Minibinder variants against an LptE family protein

Target, a bacterial LptE family protein: MFSVITNPLIRQGAVLVVLLGLGCGYRYVDSRGVFGPDVSRIEIDPLQNNSSEPGFGRMLGDALVEEFARRGILTPVYGGGAAADLVLSGVVHDVEVIPAAFSSVALTIEDRLLVTLDVSVQNASTGQEVWRHTRLEVRERFQSSPDVQVYQSNKEQALRRLTSEIAGRIHDELFQKF

Starting binder, 77 residues: IIKLIKKLKRIAKQLKRIGKGMSKKQRIKQAQKLFREMIKLIRQLKKQGVSKKEVQKVIQEARSVMFEAIKNIKQIQ

Here is the predicted structure of the unmutated complex.
Amino acid sequence: MFSVITNPLIRQGAVLVVLLGLGCGYRYVDSRGVFGPDVSRIEIDPLQNNSSEPGFGRMLGDALVEEFARRGILTPVYGGGAAADLVLSGVVHDVEVIPAAFSSVALTIEDRLLVTLDVSVQNASTGQEVWRHTRLEVRERFQSSPDVQVYQSNKEQALRRLTSEIAGRIHDELFQKF
Amino acid sequence: IIKLIKKLKRIAKQLKRIGKGMSKKQRIKQAQKLFREMIKLIRQLKKQGVSKKEVQKVIQEARSVMFEAIKNIKQIQ
Repeated sequence: MFSVITNPLIRQGAVLVVLLGLGCGYRYVDSRGVFGPDVSRIEIDPLQNNSSEPGFGRMLGDALVEEFARRGILTPVYGGGAAADLVLSGVVHDVEVIPAAFSSVALTIEDRLLVTLDVSVQNASTGQEVWRHTRLEVRERFQSSPDVQVYQSNKEQALRRLTSEIAGRIHDELFQKF
Repeated sequence: IIKLIKKLKRIAKQLKRIGKGMSKKQRIKQAQKLFREMIKLIRQLKKQGVSKKEVQKVIQEARSVMFEAIKNIKQIQ
């Protein structure tokens, strides 16, 4: 067929060109919500936390790892040397907790968590961005309490629900395009 | 900023007065109105670029006043 007996420099150049053509948003990989059979691992690190909610970046990172493991399409890897095909990164801009509603029937106050974040996924080897969501907003409600221990317990449970919801939405959006 | 804090203080005083000479239904209606105004003002205060620590302090005080008003609604006259 084709002769492969060429000098090493010419062969290296031909291989590089083929690899660049295959890796440059190749339409086979552009098949909607599917990254191809060669993409199986996603690195998920704790997100940068610019909010006043301590540990939220780690909590969200843990929820993302749990969600990707549960869905079973991409195997999550925690950063620090594992080979990954994709990298998820992001910034938590705000975690707002504010009284939001009064229930006149139950005579209770309902608080609202509102999280605002940027999140993106890049190809680990090329750095090419394959998906992004800027200013992703997710809300969660919980019952407020004048008892500090009850309030903190309710807030903690709401934070867990919220991070799980964010993780589920990120996974859904990552695969919903095309 | 100073105007928003003054409005919040005024609403807090009105919430503390709930229950005097009012039926339970009237107390609930007034509390609903004042809670909505207080929440709106807190959100405006956040947009003014006040520090997160100062906003949280205002929210904690607001929550305390709101629960005091609920206590007054529950009292039987």

The site centred on the target's strand from D94 to F102 and the nearby strand residues L107, I109 and D111. Loop residues S104 and S144 to P146 and helix residue Y151 bordered it. The binder faced it with helices 2 and 3. All structures and effects here came from a prediction model, and real binding may differ. Each variant was compared with the parent sequence, the best design up to that point.

Variant 1 was F35H/R63L/F67L/I73M. F35 had rested on target F102 and I109, F67 on target I109 and S144 to P146, and I73 on target L107. R63 had formed a salt bridge with target D111 and a hydrogen bond with Y151. Per the model, binding moved sharply downward. No reliable pose emerged. Losing both phenylalanines and a charge pair probably cost too much, though the replacements could not be judged separately.

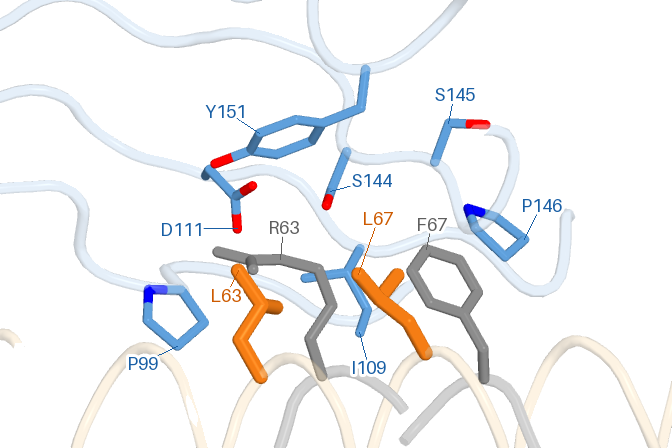
F67L and R63L near target I109, D111 and Y151, with old side chains gray, new ones orange and target residues blue. In every panel, a dashed line is a polar contact in that particular model; the discussion ignores those that don't recur across predictions.

Variant 2 was A12L, in helix 1, where the alanine had no lasting target contact. The predicted interface became neither stronger nor weaker. The leucine also stayed clear of the target, which probably explained the result, although binder F35 traded target I109 for P99 to A101.

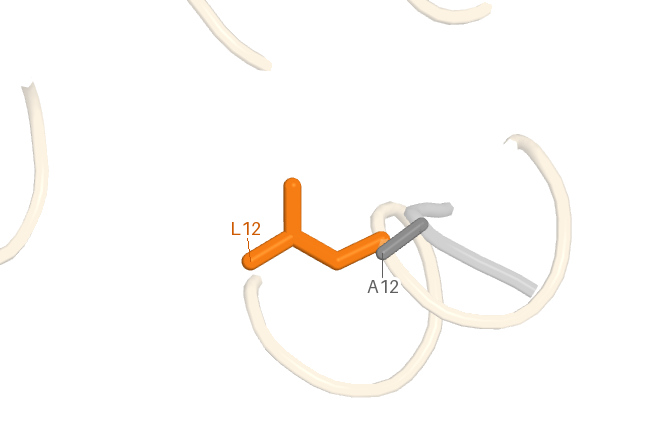
A12L, with no target residue close enough to draw.

Variant 3 was K33R, at a helix 2 position that made no consistent contact. This form was predicted to grip the target about as tightly as the parent sequence. Arginine kept the charge and likewise found no partner.

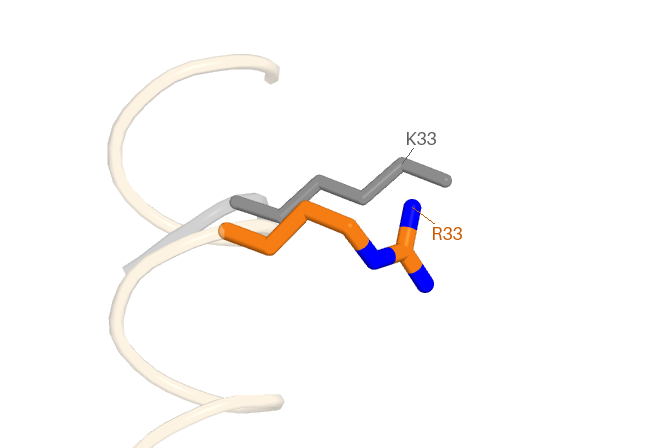
K33R, with no target residue within drawing range.

Variant 4 was Q32I/K46E/K52S/K74R. Q32 had lain against target F102, K46 had paired with target E96, K52 had grazed target H93, and K74 had leaned on target L107. Modelled binding fell steeply. The pose shifted: E46 paired with target R112, I32 moved to target S104, and R74 hydrogen-bonded to the backbone of target A106 and L107. Binder I28 and F35 lost contacts. Reversing the charge opposite target E96 may have displaced the binder.

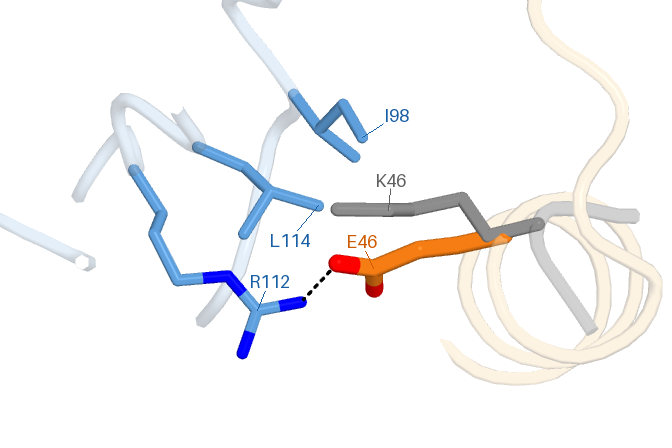
K46E near target I98, R112 and L114, with the old binder laid onto the new pose.

Variant 5 was I70Y. This helix 3 isoleucine had nestled among target F102, L107, T108 and I109. The computed interface became weaker. Tyrosine reached only target L107 and T108, and helix 2 lost some packing along the target strand. The ring was probably too bulky for a hollow that suited a compact aliphatic group.

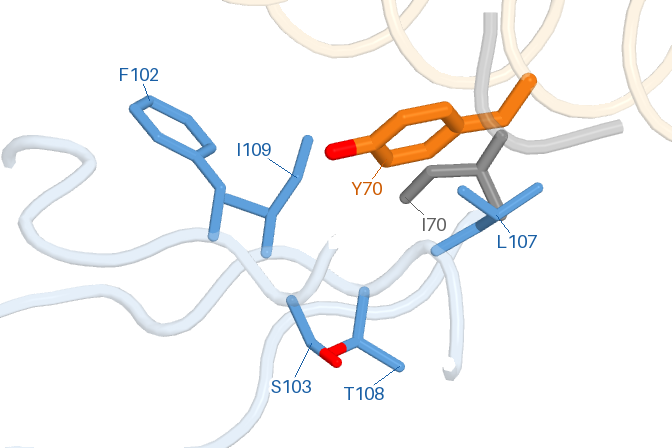
I70Y beside target F102, L107, T108 and I109.

Variant 6 was A31P/F35Y/F67I/I73V. A31 had only brushed target F102, F35 and F67 had both touched target I109, and I73 had met target L107. This form was expected to grip far less tightly. The model could not place it with confidence. Proline may have disrupted helix 2, while the other replacements altered the hydrophobic face.

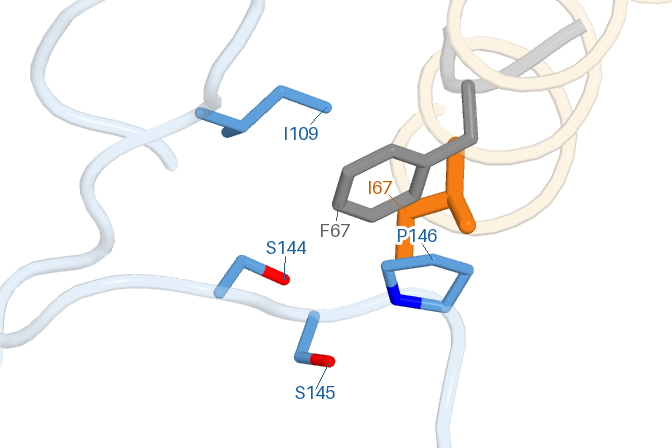
F67I beside target I109 and S144 to P146.

Variant 7 was I42K/R43L/R63A/F67N. I42 had touched target I98, and R43 had sat near the similarly charged target R112. R63 had held target D111 and Y151, and F67 had covered target I109 and the adjacent loop. Per the model, binding dropped a long way. No dependable pose remained. Any relief of repulsion was probably outweighed by losing the salt bridge and making two hydrophobic contacts polar.

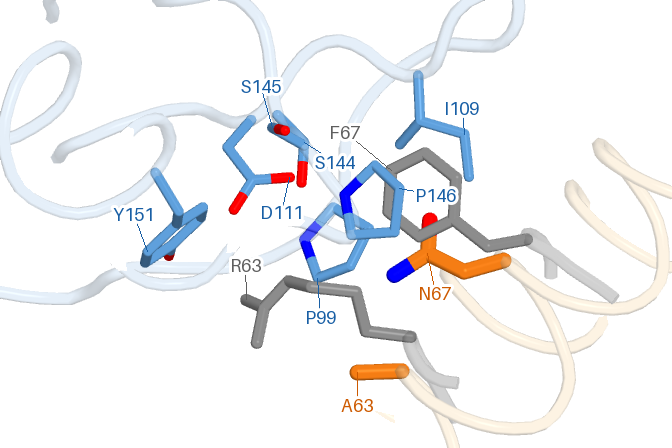
F67N and R63A laid onto the parent pose, near target I109, D111 and Y151.

Variant 8 was Q32S/F35Y/K52F/Q56R. Q32 and F35 had shared target F102, while K52 and Q56 had just reached target H93 and V97, respectively. The predicted interface became much weaker. Its geometry was uncertain. As in variant 6, tyrosine may have brought a hydroxyl into a nonpolar patch, but F35Y was never tested alone.

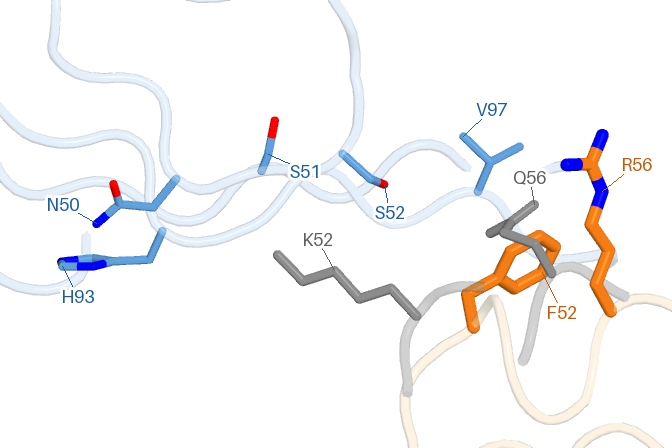
K52F and Q56R laid onto the parent pose, near target H93 and V97.

Variant 9 was I39V/I42V/R43Y/F67A. I39 had packed against target P99 and A100, I42 against target I98, and F67 against target I109 and the loop. R43 had been near target R112. This form gripped less tightly in the model. Y43 picked up target I98, but V39 kept only target P99, V42 lost contact, and A67 scarcely reached target I109. The smaller side chains probably left the interface underfilled.

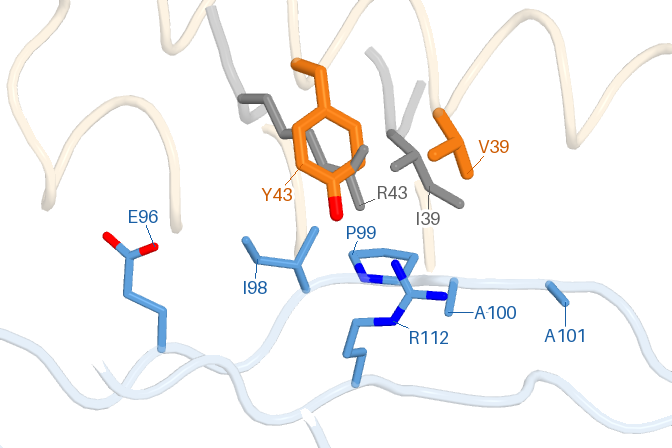
R43Y and I39V near target I98, P99, A100 and R112.

Variant 10 was I28Y/K52H/R63L/K74L. I28 had touched target S104 and L107, K52 had skimmed target H93, R63 had engaged target D111 and Y151, and K74 had rested on target L107. Predicted binding moved downward. H52 gained hydrogen bonds to target D94 and E96, and Y28 and L74 both touched target L107. L63 packed against target P99 and I109 but could not pair with D111, a plausible source of the loss.

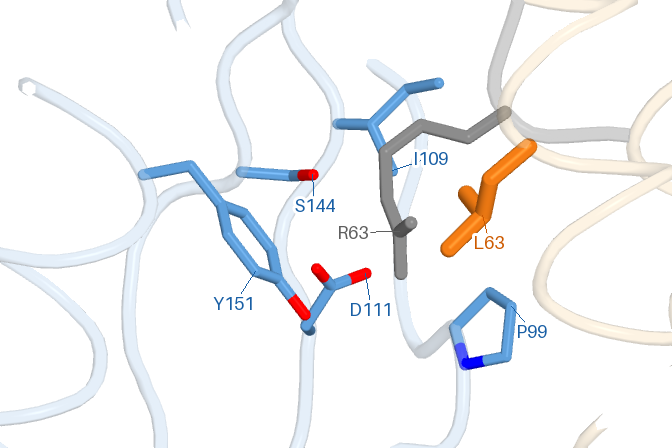
R63L among target P99, I109, D111 and Y151.

Variant 11 was Q32M, replacing the glutamine that lay on target F102. The interface was computed to become weaker. Methionine kept that contact and added target S104, so packing did not explain the decline. A polar tip may have suited this spot beside the serine better.

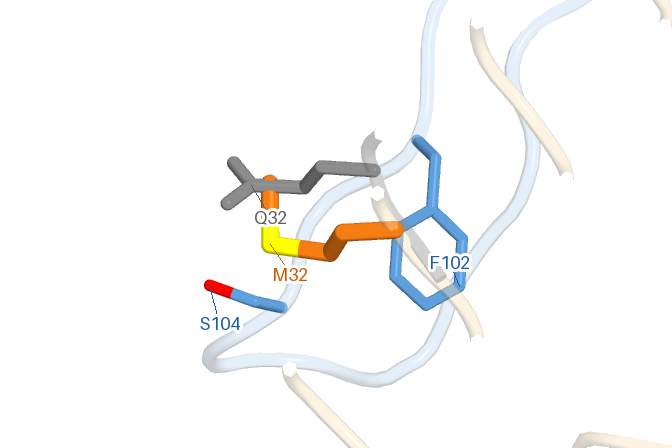
Q32M beside target F102 and S104.

Variant 12 was F67M. The phenylalanine had spanned target I109, S144, S145 and P146. This form was predicted to hold the target less tightly. Methionine missed target S144, and binder R63 lost its hydrogen bond to target Y151. A broad, rigid ring probably covered this surface better than a flexible chain, consistent with the earlier variants containing leucine, isoleucine, asparagine or alanine here.

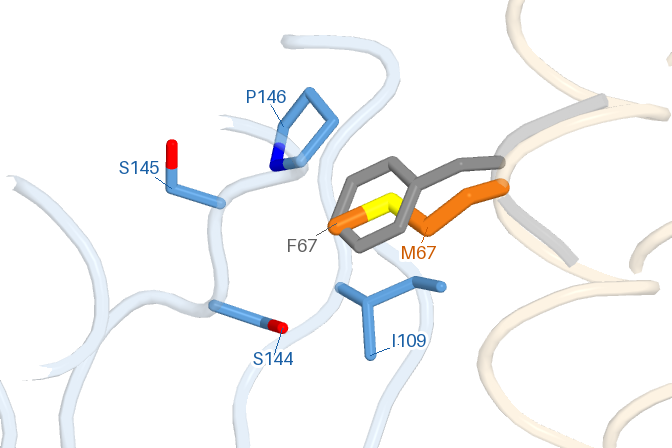
F67M against target I109 and S144 to P146.

Variant 13 was K74L, where lysine had leaned on target L107. Per the model, binding moved neither up nor down. Leucine made the same contact, suggesting that lysine had contributed its hydrocarbon stem and not its charge. The decline in variant 10 therefore probably came from its other replacements.

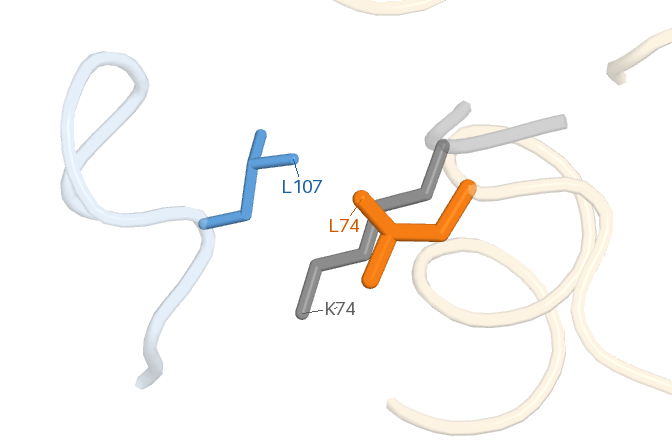
K74L next to target L107.

Variant 14 was K20P/Q26E/Q32E/I39L. K20, in a loop, and Q26, in helix 2, had made no lasting contact. Q32 had touched target F102, and I39 target P99 and A100. The predicted interface became stronger, and this became the parent sequence. E32 kept target F102 and added a hydrogen bond to S104, while L39 kept target P99. Binder A31 settled onto target F102, and binder F35 spread over target P99 to A101. P20 and E26 stayed off the target. The new bond and wider packing may both have helped, but no single replacement could be credited.

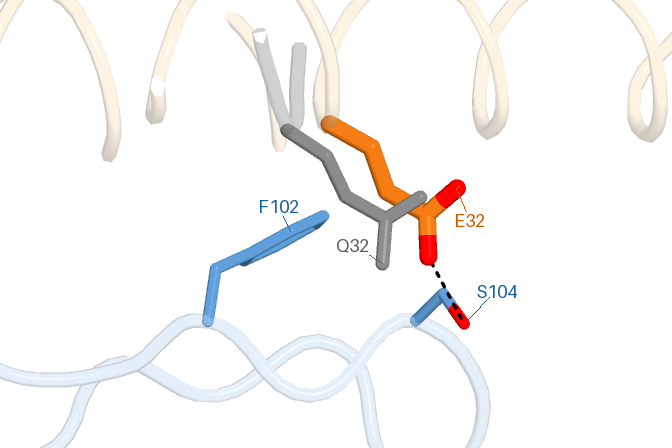
Q32E beside target F102 and S104.

Variant 15 was E32K/K46R/M66I/K71R. E32 had hydrogen-bonded to target S104, K46 had paired with target E96, M66 had touched target F102 and I109, and K71 had lacked a partner. This form was expected to grip less tightly. R46 and I66 preserved their contacts and R71 remained free, but K32 kept only target F102. Losing the serine bond was a likely contributor, though binder I70 also slipped off target I109.

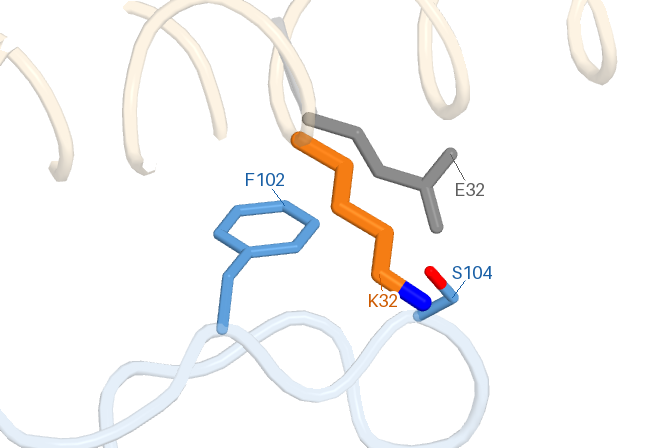
E32K beside target F102 and S104.

Variant 16 was R63K. In the current parent sequence, the arginine had paired with target D111 and packed against Y151. Modelled binding moved upward, and this variant became the parent sequence. Lysine kept the salt bridge and exchanged target Y151 for packing on P99 and a hydrogen bond to S144. Its smaller charged head probably fitted better while supplying the charge that leucine and alanine had lacked.

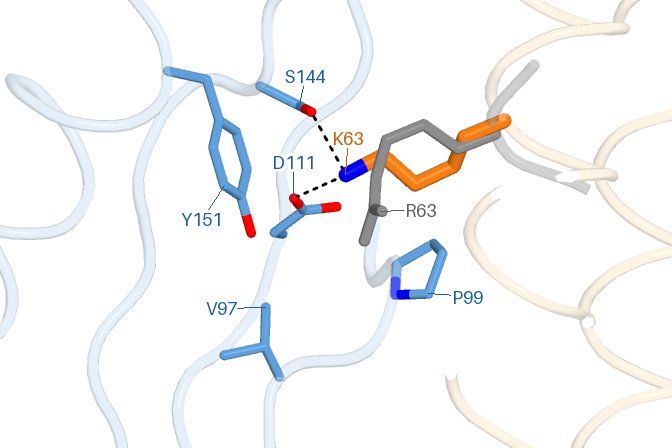
R63K among target P99, D111, S144 and Y151.

Variant 17 was A31Y/F35K/K46R/Q56H. A31 had touched target F102, and F35 had covered target P99 to F102 and I109. K46 had paired with target E96, and Q56 had hydrogen-bonded to the backbone of target V97. The computed interface became far weaker. No trustworthy pose was found. Lysine probably put a charge into the hydrophobic centre, and tyrosine may have crowded target F102.

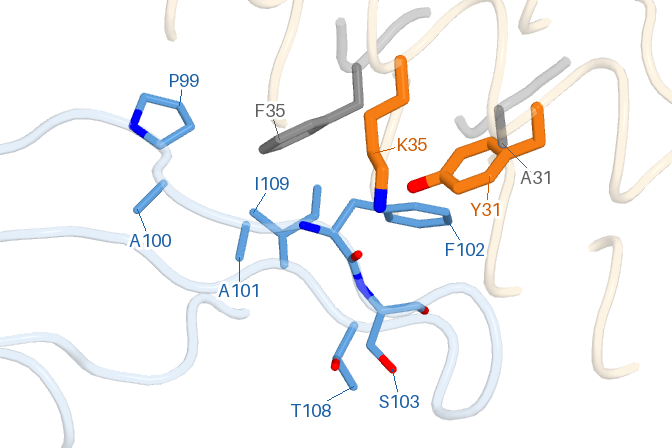
F35K and A31Y laid onto the parent pose, near target P99 to F102 and I109.

Variant 18 was K53Q, at a helix 3 position without a regular target partner. This form was predicted to grip about as tightly, and the parent sequence was retained. Glutamine also stayed off the target, so the lost charge apparently mattered little.

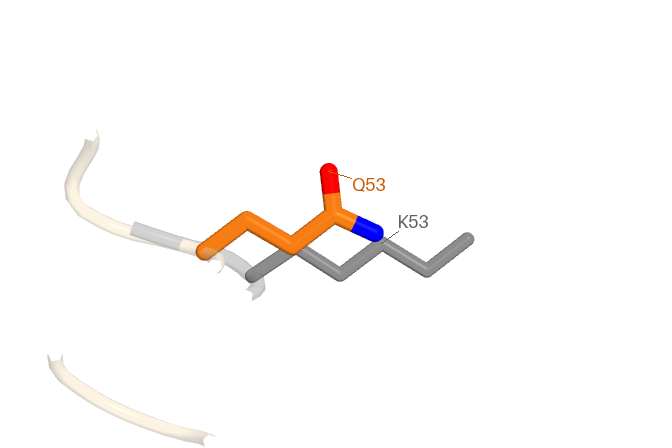
K53Q, with no target residue near enough to show.

The best design was variant 16, carrying K20P/Q26E/Q32E/I39L/R63K. It had a confidently modelled interface and was predicted to bind better than the starting binder.

Final sequence: IIKLIKKLKRIAKQLKRIGPGMSKKERIKQAEKLFREMLKLIRQLKKQGVSKKEVQKVIQEAKSVMFEAIKNIKQIQ

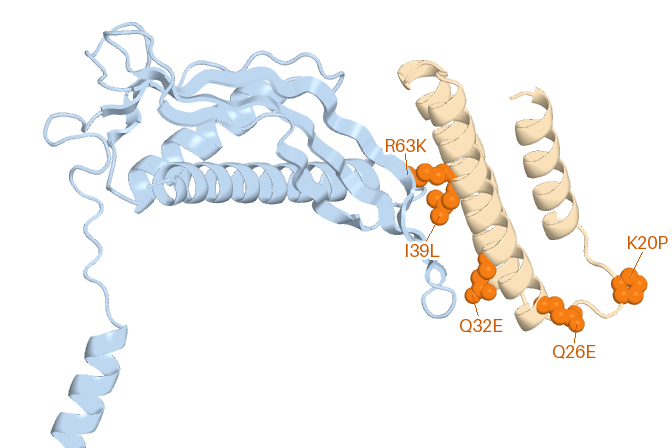
The final complex, with the target pale blue, the binder pale orange and the changed side chains as orange spheres.

The predictions favored a hydrophobic centre over target P99, F102, L107 and I109. Binder F35 and F67 supplied broad rings, I70 a compact aliphatic group, and I28, L39, I42, I59 and M66 the surrounding packing. The evidence was most direct for F67 and I70, which were each replaced alone. Position 74 accepted lysine or leucine.

Around that centre, the predictions favored specific polar partners, most clearly lysine at binder position 63 for target D111 and S144. The best design also set binder E32 against target S104, K46 against target E96, K52 against target D94, and Q56 against the backbone of target V97. The model disfavored tyrosine at binder position 70 and methionine at 32 or 67. Combinations that made position 35 more polar, removed the charge at 63, reversed it at 46 or shrank the hydrophobic side chains also fared poorly.